Interviewer: The target is a bacterial spermidine synthase: MLPWTNLDRATIPGDAGELRLKQRGSEFSIMLGSTELMNSRLSGSEEALAALSCERIAGRKNPGMLVGGLGMGFTLRAALAQLPQDARVVVAELVPAVVEWARGPLADLHGGTLDDPRVDIHLGDVGAIARRSG

The starting minibinder is: RLEDVLRNPPPIGPYADRRSPIWPLAMTVVVDGRRYGIIFIYDLDIDPDRPVEVIVLDADGRIIRIN

Backbone model:
Amino acid sequence: MLPWTNLDRATIPGDAGELRLKQRGSEFSIMLGSTELMNSRLSGSEEALAALSCERIAGRKNPGMLVGGLGMGFTLRAALAQLPQDARVVVAELVPAVVEWARGPLADLHGGTLDDPRVDIHLGDVGAIARRSG
Amino acid sequence: RLEDVLRNPPPIGPYADRRSPIWPLAMTVVVDGRRYGIIFIYDLDIDPDRPVEVIVLDADGRIIRIN
Repeated sequence: MLPWTNLDRATIPGDAGELRLKQRGSEFSIMLGSTELMNSRLSGSEEALAALSCERIAGRKNPGMLVGGLGMGFTLRAALAQLPQDARVVVAELVPAVVEWARGPLADLHGGTLDDPRVDIHLGDVGAIARRSG
Repeated sequence: RLEDVLRNPPPIGPYADRRSPIWPLAMTVVVDGRRYGIIFIYDLDIDPDRPVEVIVLDADGRIIRIN
């Protein structure tokens, strides 16, 4: 069994923690502490996420979709496979290093999706937990 | 803590294109070591800050909640 090799690390804006990018053979992992946030092994649930989202906008002119987090790119890739050419997919990614990794060591996993003219990548937090009125 | 995520849907106004009113937001969250998929469906003609549908998936991609 090959050992994990640490490829990079990055701080998370507004957080004390850091992400670590690890590789073992052809396998990649993004860790936050002892928690694996993303891996290159499991894409089925992200494919389902994309399929259900795309169903809600099927048949619409100029459809739009927002993806919270770039990750290993499985949701984005699956969405682009289903959406028409007039679609816009916005990716909100909090950690700039994740985008850099997608263009570098993870480029083959992402498969050119970041260069798709339908994709717009924004550095930002979607604010899922932090949104409150008052 | 999953309930806290569901009660605080993200505002999508800064990102959404006004030429299309229906916008899904697809995201993955990890709560207590468990991975969930969440889809918030917004209708900009109704309210850009409050989704009209929420779908929750487990780690295997099975739907466990529709709101």

Designer: All structures and binding changes here are computed by a model that assesses predicted interfaces, not measured.

Interviewer: What does E3R/L25A do to the binder?

Designer: It is expected to enhance affinity, and becomes the parent sequence. Binder position 3, in the helix, makes no lasting target contact either way. In the first strand, the smaller A25 still rests against target L66, while binder R19 gains a hydrogen bond to the target's D86 backbone. Less bulk may let the interface settle, though neither substitution is tested alone.

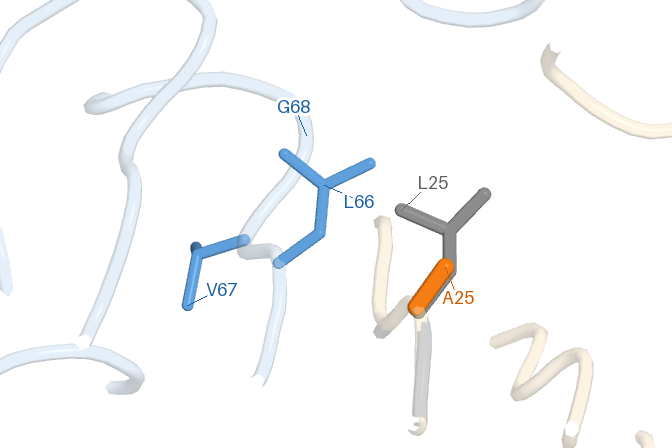
L25A beside target L66, V67 and G68, with the old side chain gray, the new one orange and target residues blue. In every panel, a dashed line is a polar contact in that particular model; a bond that most other predictions lack is treated as absent in the text.

Interviewer: How about W23T/E53D?

Designer: That is expected to reduce affinity, so the parent sequence stays. D53 keeps the salt bridge to target R56. However, W23 lay against target G64, M65 and V90, whereas the small threonine only grazes that patch. Binder Y15 and D17 also lose their bonds to target R88.

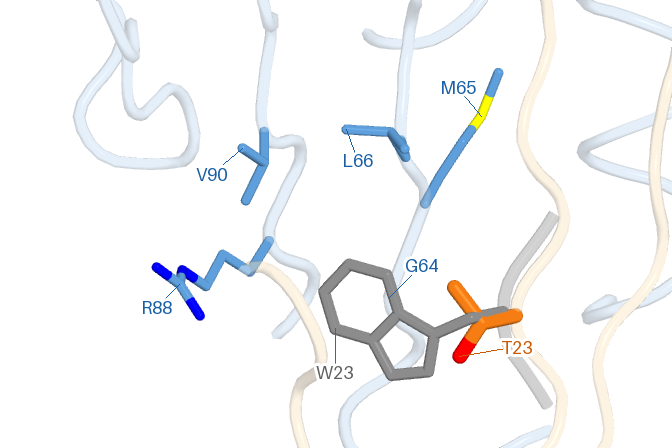
W23T with target G64, M65 and V90.

Interviewer: And I22Q/A26T?

Designer: Reduced affinity is predicted. Q22 hydrogen-bonds to target R60 but gives up isoleucine's nonpolar contact with target I57. T26 preserves the backbone hydrogen bonds to target L66 and G68, although neighbouring binder M27 loses its contact with G68. Either substitution could be responsible.

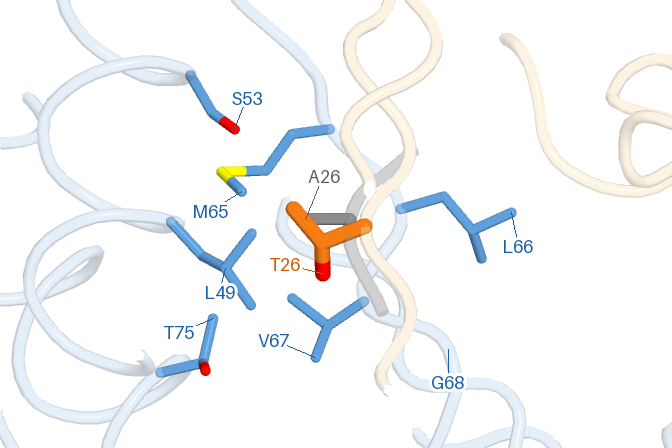
A26T with target L49, L66 and G68.

Interviewer: What happens with W23T/A26W?

Designer: This mutant is expected to reduce affinity greatly. W26 keeps the backbone pairing and reaches beyond target L49 to M65, V67 and T75, but T23 again loses the packing tryptophan supplied. The new contacts do not compensate, and a large ring may crowd the paired strands.

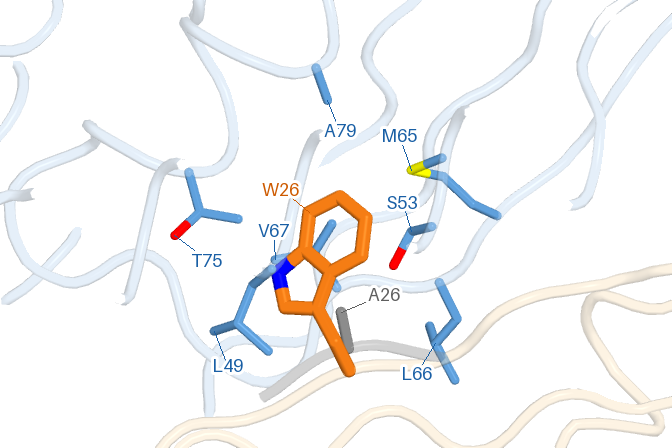
A26W among target L49, M65, V67 and T75.

Interviewer: What about L57G/G61L?

Designer: A large reduction in affinity is expected. Binder L57 covered target A48, L49 and L52, and glycine has no side chain to replace it. The new L61 meets target G44, S45 and A48, apparently a poor exchange for covering the helix's leucines.

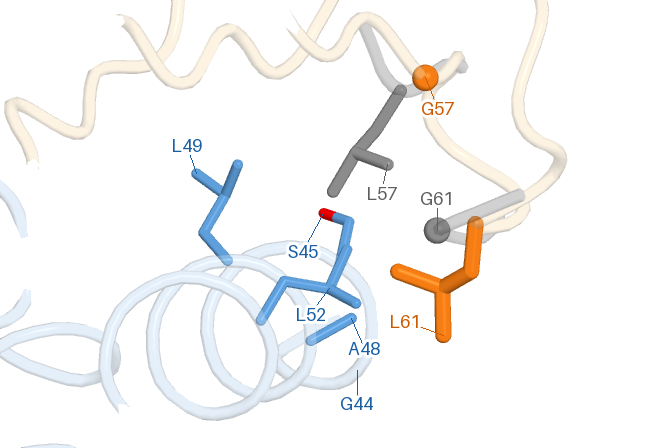
L57G/G61L with target G44, S45, A48, L49 and L52.

Interviewer: How does D32L/I38D fare?

Designer: It is predicted to reduce affinity sharply. The binder cannot be placed reliably, so its new contacts are unknown. D32 had no lasting contact, and I38 only brushed target L49. Putting a charge at a hydrophobic strand position might disturb the binder's own fold.

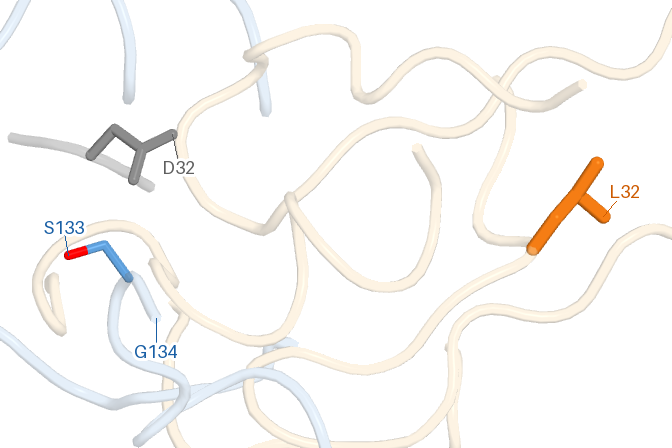
D32L laid onto the parent sequence's pose, near target S133 and G134.

Interviewer: And A26F/R35I?

Designer: Expected affinity falls steeply. Like tryptophan, F26 adds contacts with target M65, V67 and T75, again suggesting that extra bulk here does not help. But I35 also loses arginine's hydrogen bond to the target's L37 backbone, so the cost may be shared.

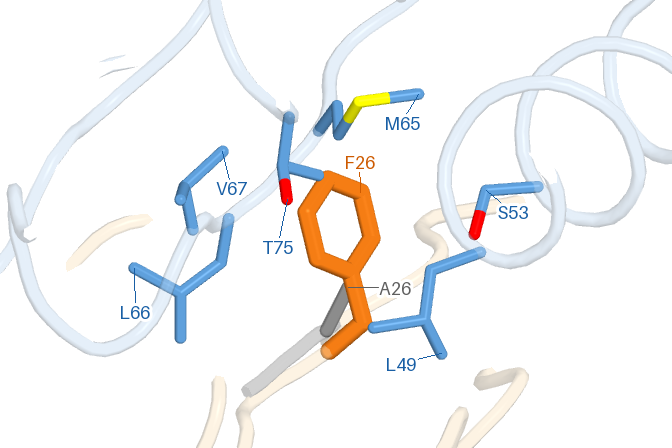
A26F among target L49, S53, M65, V67 and T75.

Interviewer: What comes of I22E/I39M?

Designer: The pair is expected to reduce affinity. E22 forms salt bridges with target R56 and R60 but, like glutamine, leaves target I57. M39 keeps target L52 and S53 while trading L49 for R56. Charge pairing may not repay the lost hydrophobic contacts.

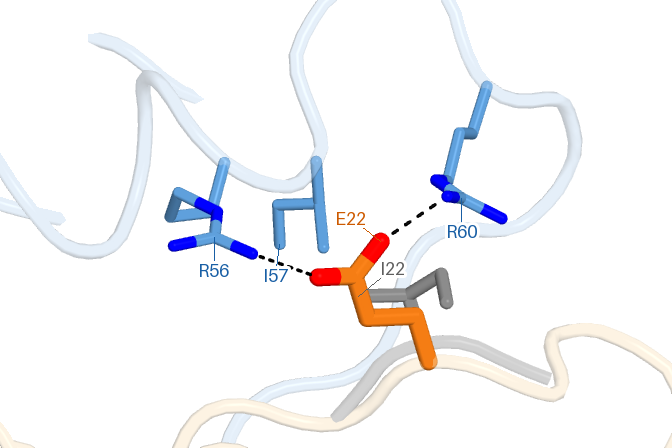
I22E with target R56, I57 and R60.

Interviewer: What does P24H/I39T do?

Designer: It is expected to reduce affinity severely, and no dependable binding arrangement emerges. P24 nestled against target S53, I57 and M65 while its backbone paired with L66, and I39 covered target L49, L52 and S53. More polar side chains plausibly suit this largely nonpolar surface poorly.

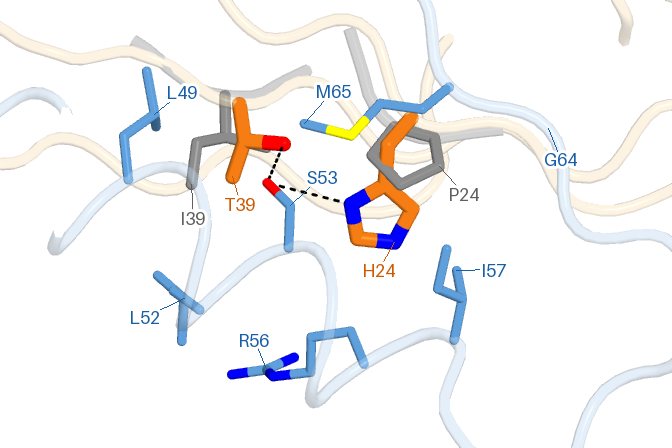
P24H/I39T with target L49, L52, S53, I57 and M65.

Interviewer: How about W23M/I55D?

Designer: Predicted affinity is reduced. M23 lies against target G64, M65 and L66 but misses V90, and binder Y15 loses its backbone hydrogen bond to target R88. D55 also gives up isoleucine's light touch on target L52 and R56.

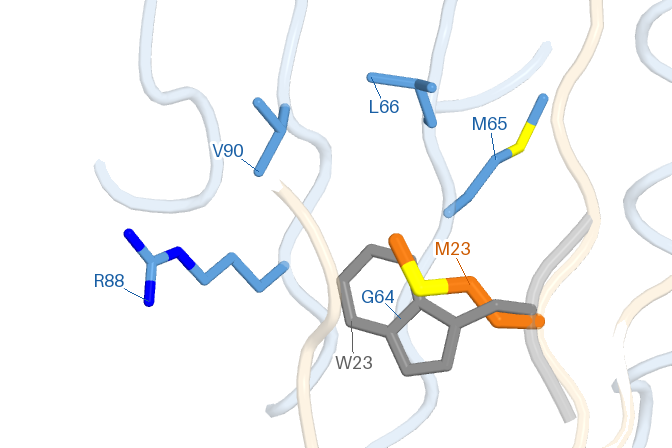
W23M with target G64, M65, L66 and V90.

Interviewer: And R1N/P14E?

Designer: This mutant is expected to enhance affinity, and is carried forward as the parent sequence. Neither loop position holds a lasting target contact, before or after. Binder P10 gains packing against target L66, but the contacts do not clearly explain the improvement.

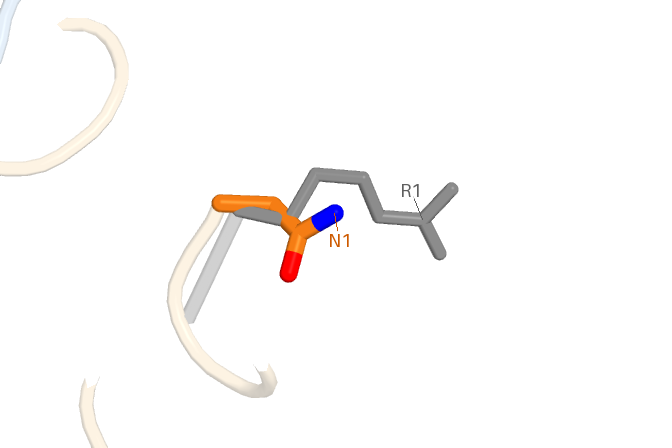
R1N, with no target residue close enough to draw.

Interviewer: What happens with W23L/I55S?

Designer: Greatly reduced affinity is expected. L23 keeps target G64 and M65 but misses V90, while S55 loses its faint contact with the target helix. Binder Y15 again loses its bond to target R88. Hydrophobicity alone seems not to replace tryptophan's broad ring, although every replacement comes with a second substitution.

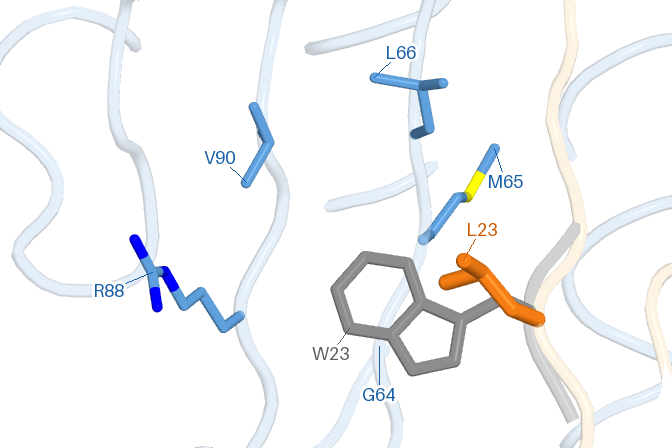
W23L with target G64, M65, R88 and V90.

Interviewer: What about R35K/I41V?

Designer: It is expected to leave affinity about the same, so the parent sequence is kept. K35 exchanges hydrogen bonds to the target's E36 and L37 backbone for a salt bridge with target E46, perhaps an even trade. The shorter V41 still reaches target R56.

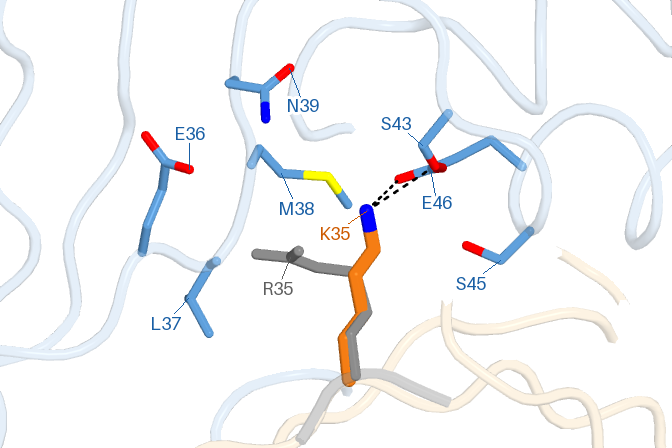
R35K with target E36, L37 and E46.

Interviewer: How does I12F/A25L fare?

Designer: A reduction in affinity is predicted. I12 sat against target L66, whereas F12 merely skims target A130. The restored L25 touches target L66 and V126, but binder P10 and Y15 both lose L66. The added bulk may displace the binder loop from that leucine.

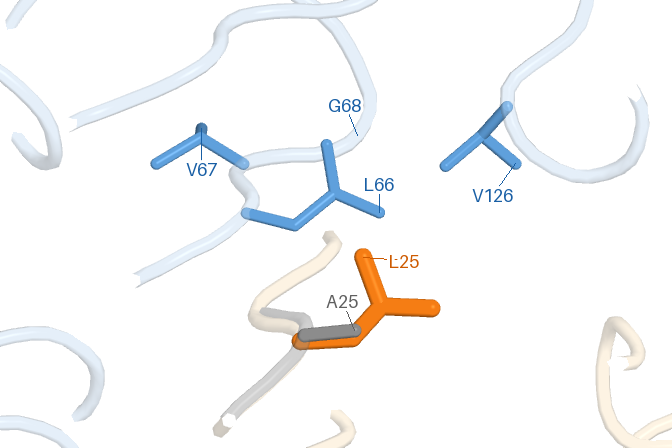
A25L with target L66 and V126.

Interviewer: And D32T/I63E?

Designer: Expected affinity is essentially unchanged, and the parent sequence stays. T32 loses a glancing contact with target S133, and E63 loses isoleucine's packing against target L52. These loop contacts appear dispensable.

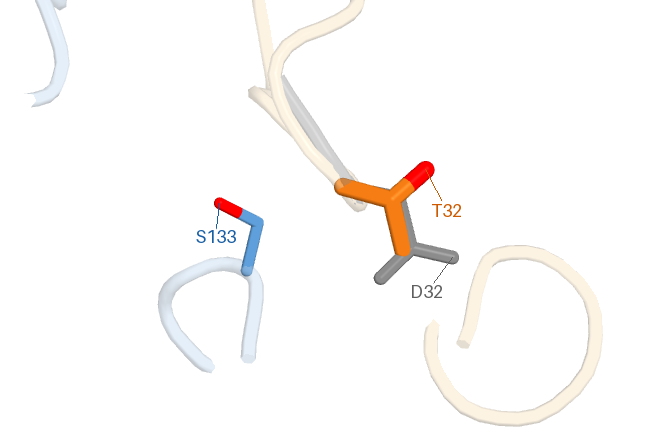
D32T near target S133.

Interviewer: What does S20F/I39T do?

Designer: It is expected to reduce affinity substantially. F20 rests against target K61 and N62, but nearby binder D17 and R19 lose their bonds to target R88 and N62, respectively. T39 keeps target L49 and hydrogen-bonds to S53, yet loses L52. Both the disturbed loop and the thinner helix coverage could contribute.

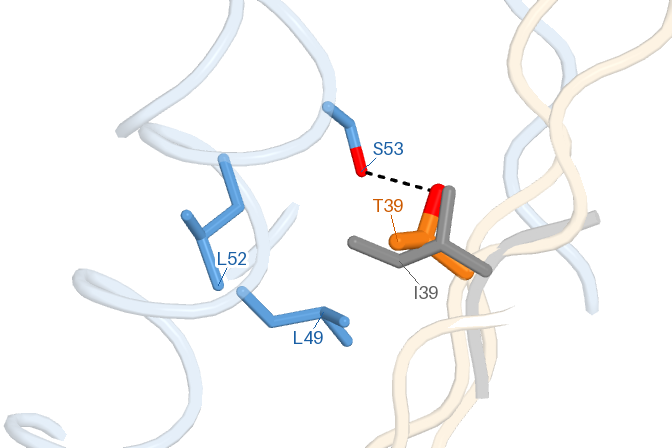
I39T with target L49, L52 and S53.

Interviewer: Which design is best overall?

Designer: The one carrying R1N/E3R/P14E/L25A, which together are expected to enhance affinity greatly over the start. Its interface is confidently predicted, and its sequence is: NLRDVLRNPPPIGEYADRRSPIWPAAMTVVVDGRRYGIIFIYDLDIDPDRPVEVIVLDADGRIIRIN

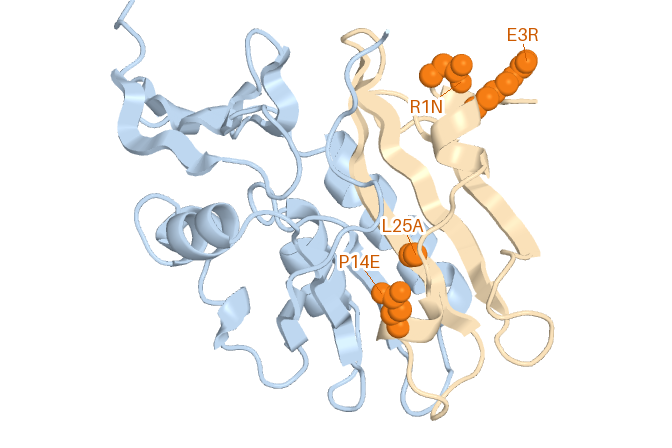
The whole final complex, with the target pale blue, the binder pale orange and side chains differing from the start as orange spheres.

Interviewer: What does this target want from a binder?

Designer: The predictions favor a strand that pairs with the target backbone at L66 and G68, through binder P24 and A26, with hydrophobic packing around it. Because substitutions come in pairs, individual preferences are inferences: a broad aromatic at binder 23 to reach target V90, proline at 24, and small side chains at 25 and 26.

Branched hydrophobic residues at binder 22, 39 and 57 cover the target helix around L49, L52 and I57. Binder P10, I12 and Y15 gather around target L66, while binder Y15 and D17 hold target R88. Binder positions 32, 35, 41 and 63 tolerate some change.

The predictions argue against crowding the paired strand, shrinking binder W23 or L57, putting a charge at binder 38, or trading central hydrophobic contacts for hydrogen bonds and salt bridges.